The target, a Hedgehog/Intein (Hint) domain-containing protein from Defluviimonas, or one domain of it: MNDEHILSAVVEALSKSEAKAPPAPSKPERPRRSVEWTIGGFCDDARVTTSFGELPIQALRRRDPLRTVEGPLARVERVDRIQLDEAFLEQNPDAQPVRIQAGALGPNRPKTDVLVSPHQAVGVGQYGNDFRRARDLLDRPGVVRQPALGLSYYVFQCEAPATVEVEGLSIHVSP

The starting design, a 68-residue minibinder: MRLRIEIERDPAGRIEALELYRRYDDEPDETPVASVERQEGDSDPELFARIFRYFAALYPEEVRRALQ

This is the structural model for those sequences.
């Protein structure tokens, strides 16, 4: 009688053990993708040059007046936010940001280190008017991929075509 | 994987923003991945076109399969 109760408890424990699924991996494996990343933008804390000073890009709002190379102010028309978590970045390593060290593209270009989408075109050259995607600058000192565990790209456009500055880097914006 | 577009409306019922969420089947929580806000003069179809362009850039295989 007591032996049968002990055996029943053992069978129940073994059944619970056998019924348990194998422990799920703490993070599932997902296939990598080879598709080229096609969204521009800057990560948090990159500052946009406005008529009232330097504004972190995450604080940028519609109607903010931006200084332009052309002279007239350009008002922000829209700001979009793309959030990439660790799972996405593991599957899509081409979306990982490029870090451009302060001064890597010329004096005060950028003014401070920036994290930027590899697709984002920025002005280079003597006058900052030769536009190249950040991924195409990786052969330069101070320009490297900097993998992140998560990030946001902020993408903004203005009411009319213009050249504005983010940390002293020229970028094109349009409606 | 599940993809969901959330529509935010102002008190007058106009679409003010669209947000794209993703949830993996093996995870309990959704993750926001893109947001677009109405700009002055936007029609509802223009807002949807913008979020769908981000959707297509983020998940091109999923879009391709849905169009077949």
């Amino acid at each position: 009688m007591n032996d049968e109760h002990i055996l029943s408890a053992v069978v129940e424990a073994l059944s619970k053990s056998e019924a348990k699924a194998p422990p799920a991996p703490s993070k599932p494996e997902r296939p990598r993708r080879s598709v080229e990343w096609t969204i521009g933008g800057f990560c948090d804390d990159a500052r946009v040059t406005t008529s009232f000073g330097e504004l972190p890009i995450q604080a940028l709002r519609r109607r903010d007046p931006l200084r332009t190379v052309e002279g007239p102010l350009a008002r922000v028309e829209r700001v979009d936010r793309i959030q990439l978590d660790e799972a996405f970045l593991e599957q899509n390593p081409d979306a990982q940001p490029v870090r451009i060290q302060a001064g890597a593209l010329g004096p005060n270009r950028p003014k401070t280190d920036v994290l930027v989408s590899p697709h984002q075109a920025v002005g280079v050259g003597q006058y900052g008017n030769d536009f190249r995607r950040a991924r195409d600058l990786l052969d330069r000192p101070g320009v490297v991929r900097q993998p992140a565990l998560g990030l946001s790209y902020y993408v903004f456009q203005c009411e009319a075509p213009a050249t504005v500055e983010v940390e002293g880097l020229s970028i094109h914006v349009s409606p | 994987m599940r993809l969901r577009i959330e529509i935010e409306r102002d008190p007058a019922g106009r679409i003010e923003a669209l947000e794209l969420y993703r949830r993996y089947d093996d995870e309990p929580d959704e993750t926001p991945v893109a947001s677009v806000e109405r700009q002055e003069g936007d029609s509802d179809p223009e807002l949807f076109a913008r979020i769908f362009r981000y959707f297509a850039a983020l998940y091109p295989e999923e879009v391709r399969r849905a169009l077949q």

The site centred on the target strand from E77 to L84. The binder's third strand paired with it, V33 and S35 making backbone hydrogen bonds to target Q83 and R81. The binder's first helix covered target W37, I39, I82 and F88, while its acidic loops met target R30 and R63.

All structures and effects were computed rather than measured. Each candidate carried substitutions in the parent, meaning the best binder so far.

## Candidate 1

In a word, the prediction for Y24->W was worse. This loop tyrosine had rested against target R30 and A87 and hydrogen-bonded to Q91. Tryptophan, perhaps too bulky here, only grazed target D85, and new contacts with target L7, V10 and L14 in the shifted pose did not compensate.

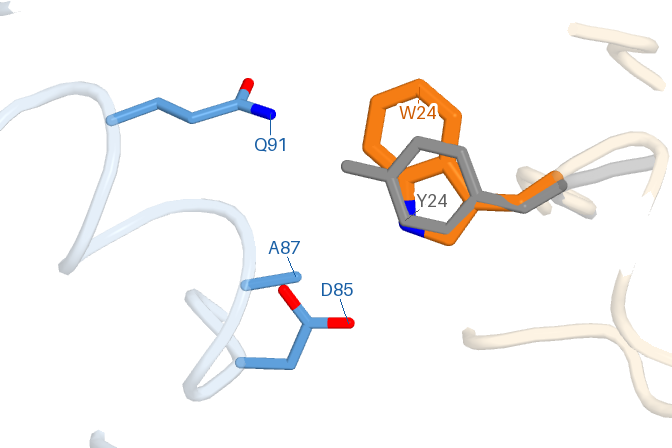
Y24->W, with the old side chain gray, the new one orange, and target D85, A87 and Q91 blue. These views use one predicted model apiece and draw its polar contacts as dashes; a bond that most other predictions lack is treated as absent in the text.

## Candidate 2

D26->Q, Y54->N and P60->I versus the parent: a large predicted advantage to the parent. D26 had paired with target R30, Y54 had engaged target I39, D80 and I82, and P60 had touched target V35. No reliable complex emerged, and the blame could not be divided.

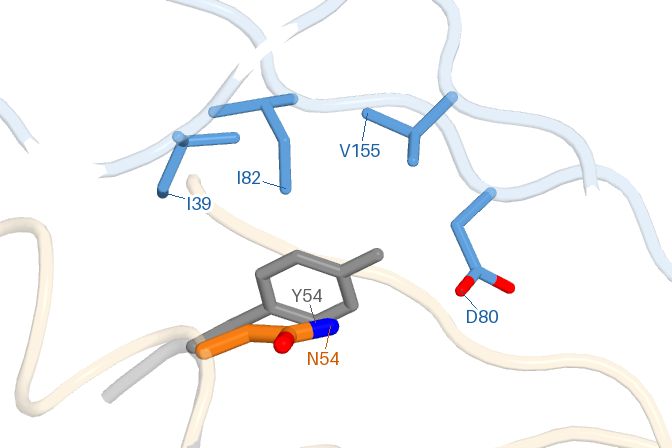
Y54->N on the parent's pose, with target I39, D80 and I82.

## Candidate 3

Relative to the parent, Y54->P was predicted to bind far worse. The binder could not be placed with confidence. Proline removed the ring lying against target I39 and I82 and the hydrogen bond to target D80, and may also have distorted the first helix.

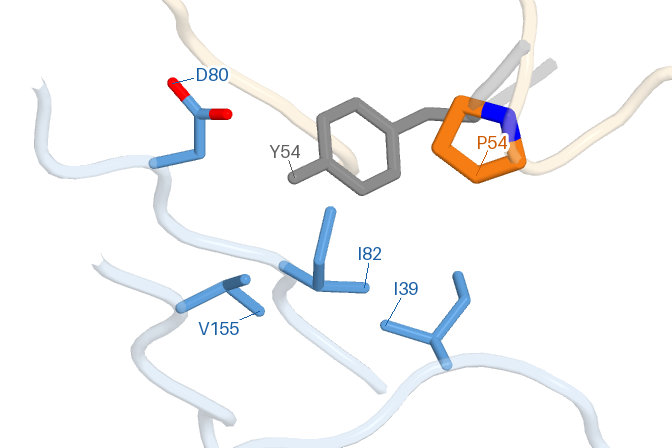
Y54->P on the parent's pose, with target I39, D80 and I82.

## Candidate 4

Consider E27->S. Predicted affinity stayed about level, and the parent was kept. Serine gave up the salt bridge to target R30. As the pose shifted, binder D26 lost its own bridge to that arginine, and Y24 let go of target R30 and Q91, suggesting that these contacts mattered little.

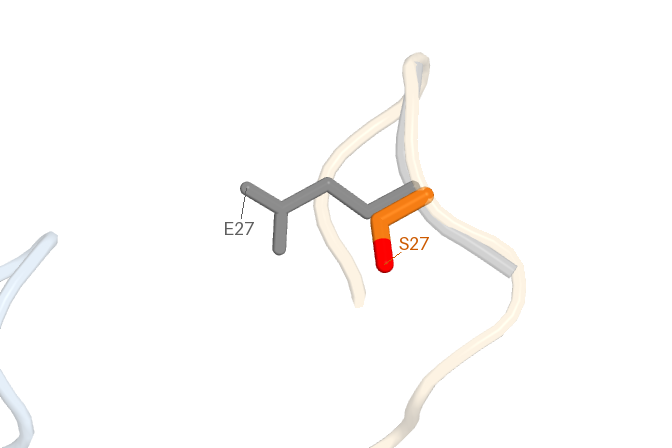
E27->S, with no target residue close enough to draw.

## Candidate 5

Summed up briefly, the forecast for P60->W was far worse. Proline, at the start of the second helix, had sat against target V35, whereas tryptophan left no dependable pose. Either crowding or the loss of proline's rigidity could explain this.

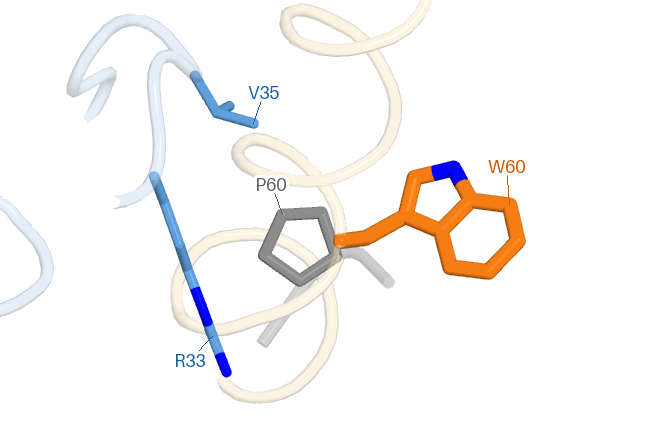
P60->W on the parent's pose, with target R33 and V35.

## Candidate 6

R22->N, E37->N and P60->L against the parent: predicted binding heavily favored the parent. R22 had formed a salt bridge with target D85, E37 had brushed target D80, and P60 had met target V35. The variant's placement was uncertain, and losing the proline was one plausible cause.

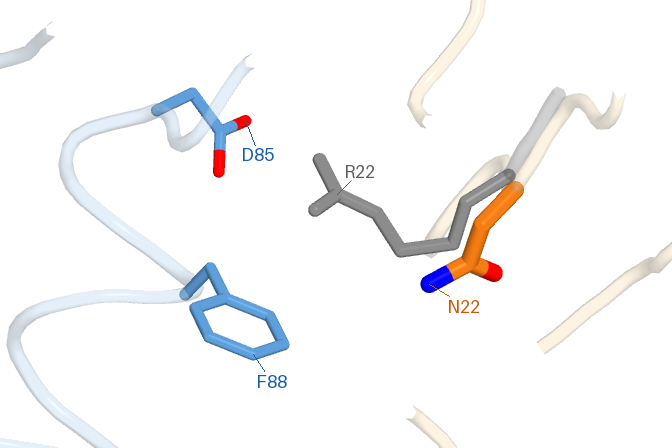
R22->N on the parent's pose, with target D85 and F88.

## Candidate 7

Compared with the parent, V36->L, Y54->F and E62->R were expected to weaken binding greatly. No convincing pose was found. Phenylalanine lacked the hydroxyl for bonding to target D80, which V36 had also touched, and R62 reversed a binder charge that had paired with target R33. Any of these could have contributed.

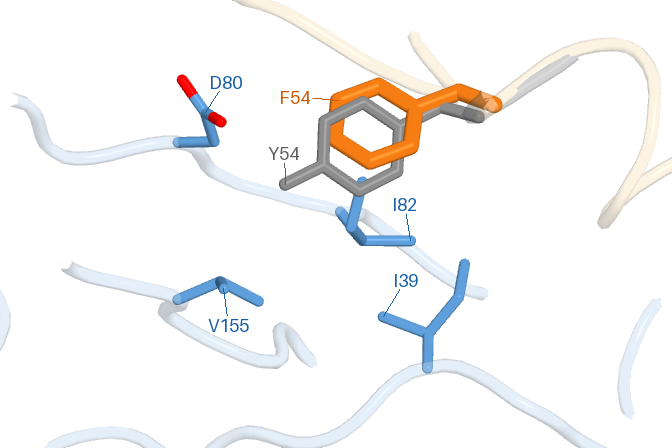
Y54->F on the parent's pose, with target I39, D80 and I82.

## Candidate 8

Take D26->L, E27->L and R50->E together. Computed affinity fell sharply, leaving no trustworthy pose. The leucines removed the acids facing target R30. R50 had lain against target R78 while pairing with target D80, so glutamate may have relieved one repulsion only to create another.

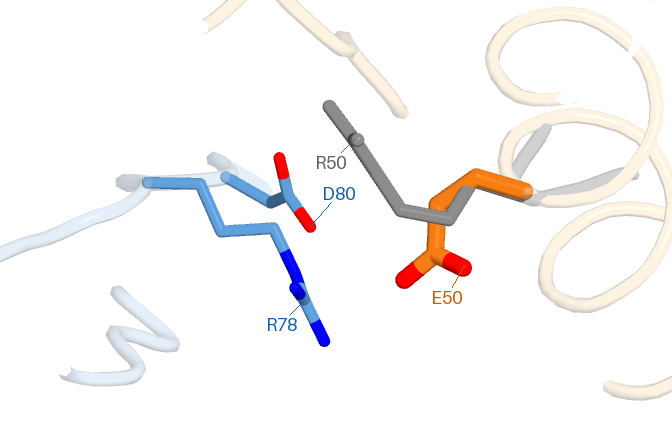
R50->E on the parent's pose, with target R78 and D80.

## Candidate 9

The short verdict on D26->M, A34->E and P60->S was far worse predicted binding, with no clear docking. Besides replacing the partners of target R30 and V35, the set put a charge where alanine had skimmed target R81 and the hydrophobic I82. The effects could not be separated.

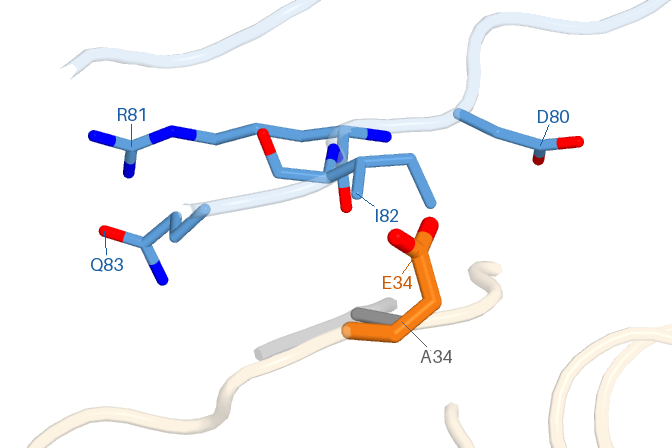
A34->E on the parent's pose, with target D80, R81, I82 and Q83.

## Candidate 10

R22->K, T31->N and E37->D versus the parent: advantage to the parent in modelled binding. Lysine kept the salt bridge to target D85, but N31 lost threonine's packing there, and D37 lost a faint contact with target D80. Binder P32 also slipped off target Q83, so small losses may have added up.

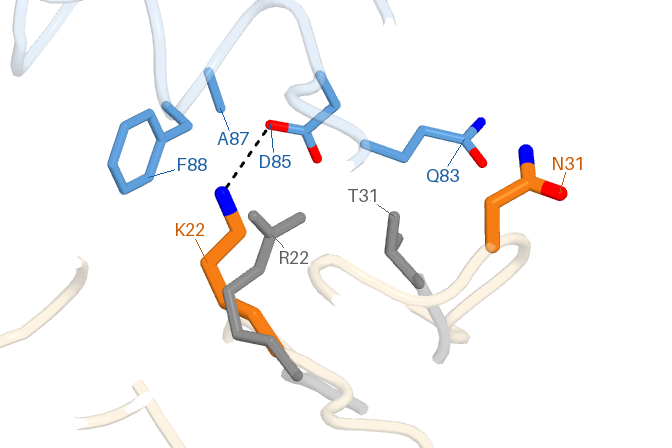
R22->K and T31->N, with target Q83, D85, A87 and F88.

## Candidate 11

Relative to the parent, Y24->D was predicted to bind worse. Aspartate made no lasting contact, the pose moved, and salt bridges to target R30 and R33 disappeared. Together with the tryptophan result, this suggested that tyrosine's particular fit against target A87 was useful.

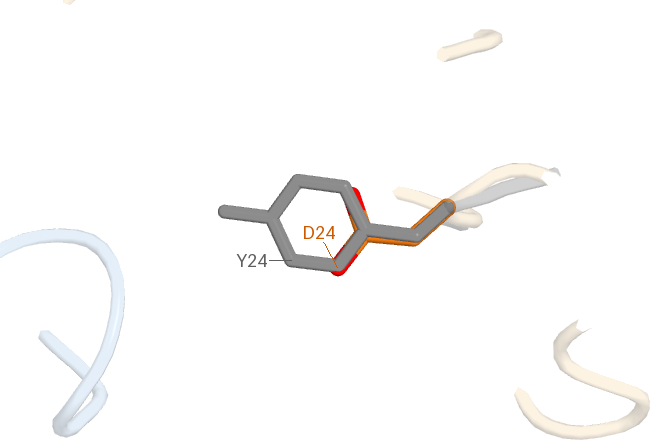
Y24->D, with no target residue near enough to show.

## Candidate 12

Consider R22->A, P32->S and A34->F. Predicted affinity was lowered. Phenylalanine gained packing against target I82, but the salt bridge to target D85 and the proline's contact with target Q83 were lost. Binder S35 now bonded to the backbone of target Q83, suggesting that the paired strands had slid.

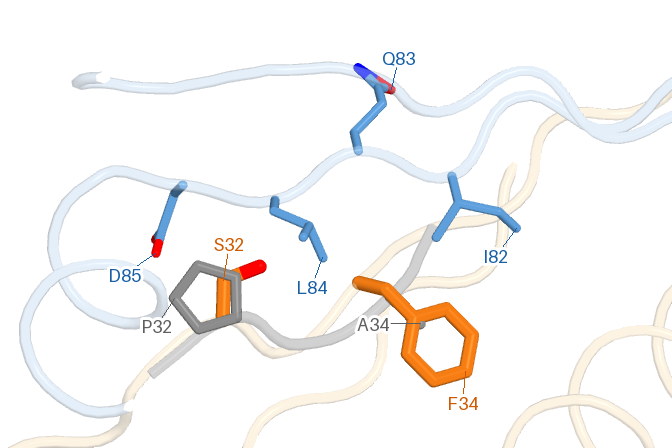
A34->F and P32->S, with target I82, Q83, L84 and D85.

## Candidate 13

Put briefly, the prediction for Q39->A was far better, and this candidate became the parent. The loop glutamine had leaned on target R62, E77 and R78, and alanine kept the last two. Its smaller size may have let the loop settle, since binder E40 gained a backbone hydrogen bond to target E77. Elsewhere, binder E61 bonded to target S34, while links to target Q91 and R33 were lost.

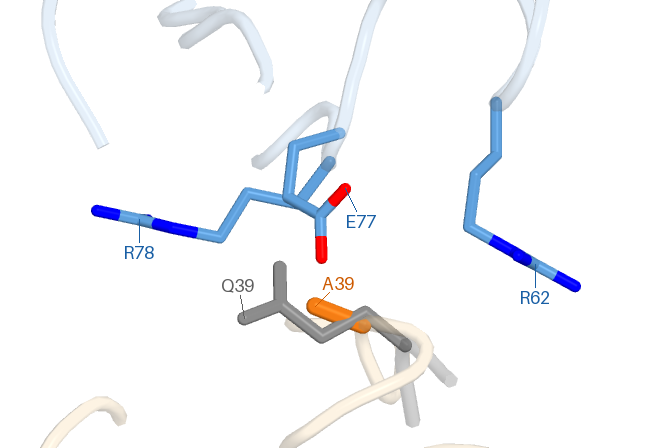
Q39->A, with target R62, E77 and R78.

## Candidate 14

E40->I, Y54->R and E61->R against the new parent: a wide predicted lead for the parent. The variant had no reliable pose. E40 had paired with target R62 and E61 with target S34, while replacing Y54 brought a charge toward hydrophobic target I39 and I82. Each change could have hurt.

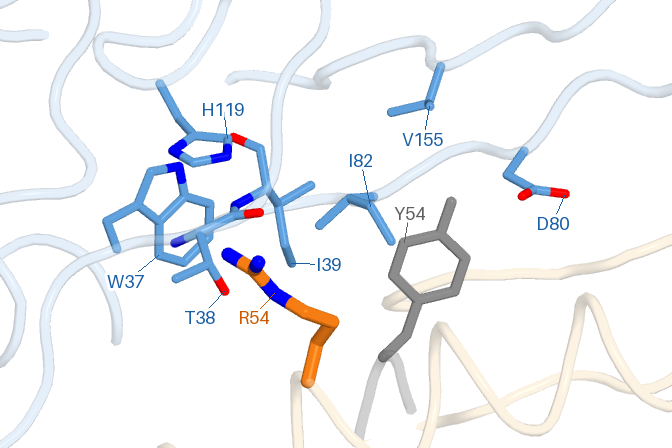
Y54->R on the parent's pose, with target W37, I39, D80 and I82.

## Candidate 15

Next to the parent, the candidate with E37->M, R50->H and Y59->M was expected to bind far worse. Binder position 37 remained marginal, and histidine hydrogen-bonded to target R78. However, M59 scarcely reached target F88, where tyrosine had packed, and binder L58 left target W37 as the pose moved. Lost hydrophobic contact may have outweighed the new polar bonds.

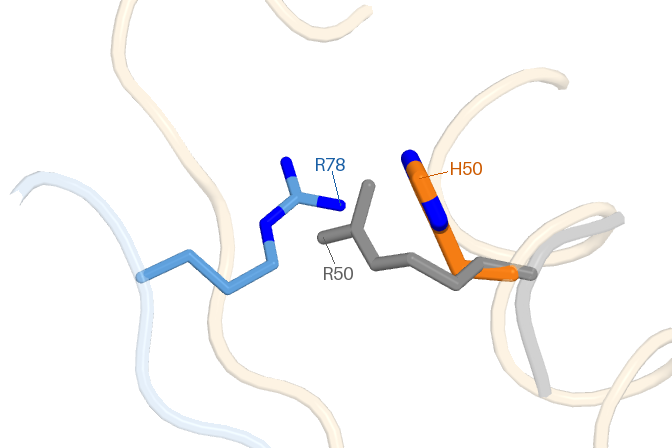
R50->H, with target R78.

## Candidate 16

Take L3->F, V36->I and E40->D. Predicted affinity rose, and all three passed into the next parent. Binder position 3 still made no steady contact, and I36 kept valine's packing on target D80. D40 lost the backbone bond to target E77 but bridged both target R62 and R63, despite the nearby negative charge of target E159. The shifted pose also brought binder L58 onto target I82. No single substitution could be credited.

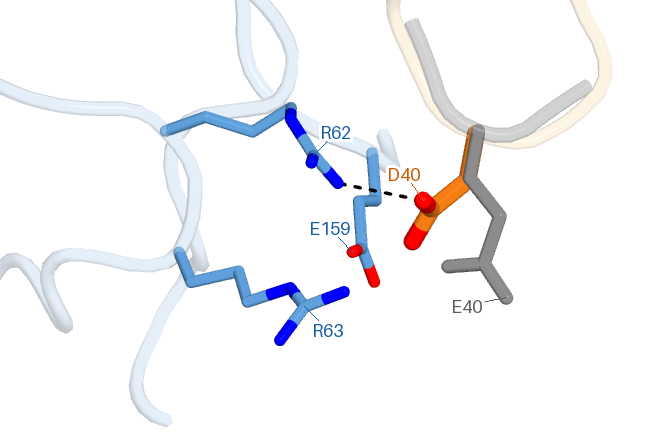
E40->D, with target R62, R63 and E159.

## Candidate 17

In a word, A39->D, P45->Y and V63->L were predicted to be worse. Aspartate gained a salt bridge to target R78 but pressed against the like-charged target E77. Binder position 45 stayed out of contact, and L63 lost valine's hold on target L14 in a shifted pose. Repulsion, lost packing or both may have been responsible.

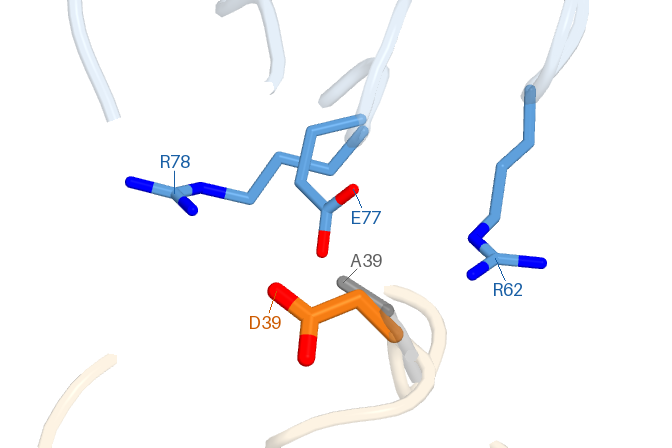
A39->D, with target R62, E77 and R78.

## Candidate 18

Y54->A versus the parent: a large predicted advantage to the parent, with no credible pose for the variant. Alanine suits helices, so this pointed to the tyrosine side chain itself, with its packing on target I39 and I82 and its hydrogen bond to target D80.

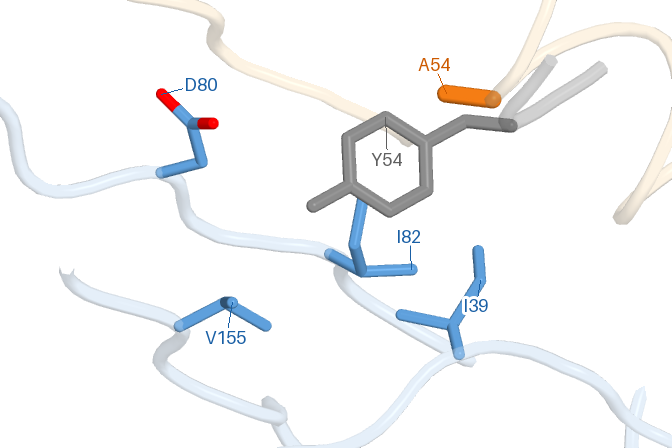
Y54->A, with target I39, D80, I82 and V155.

## What the predictions favored

The best design was candidate 16, which carried L3->F, V36->I, Q39->A and E40->D. It had a confidently modelled interface and was predicted to bind far better than the start.

Its sequence: MRFRIEIERDPAGRIEALELYRRYDDEPDETPVASIERADGDSDPELFARIFRYFAALYPEEVRRALQ

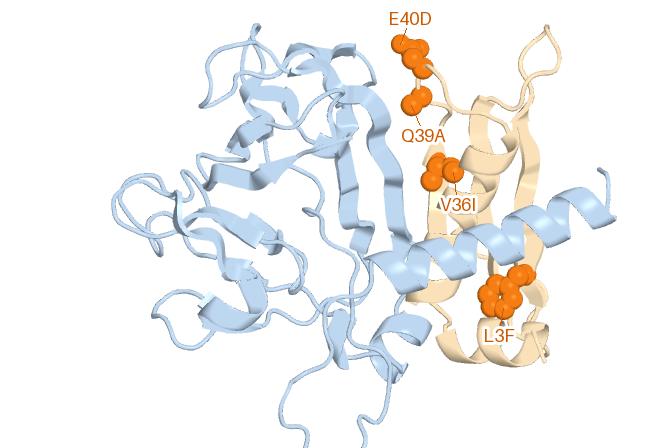
The final complex, with the target pale blue, the binder pale orange and the substituted side chains as orange spheres.

The predictions favored a binder that paired with target R81 and Q83 through the backbone of S35 and V33, and covered the target's hydrophobic patch with Y54, A57, L58 and Y59. On the binder, tyrosine at 54 had the strongest support, followed by proline at 60 and tyrosine at 24. A positive residue at binder position 22 complemented target D85, though it was never tested alone.

The room for improvement appeared to lie in the binder loop facing target E77, R62 and R63. There the predictions favored a small, neutral side chain at 39 and, less certainly, an acid at 40. Salt bridges to target R30 looked dispensable. The changes to avoid were removing the Y54 ring or putting bulk at 60 and, judging only from combined substitutions, disturbing the paired strand, thinning the hydrophobic contact or setting an acid against target E77.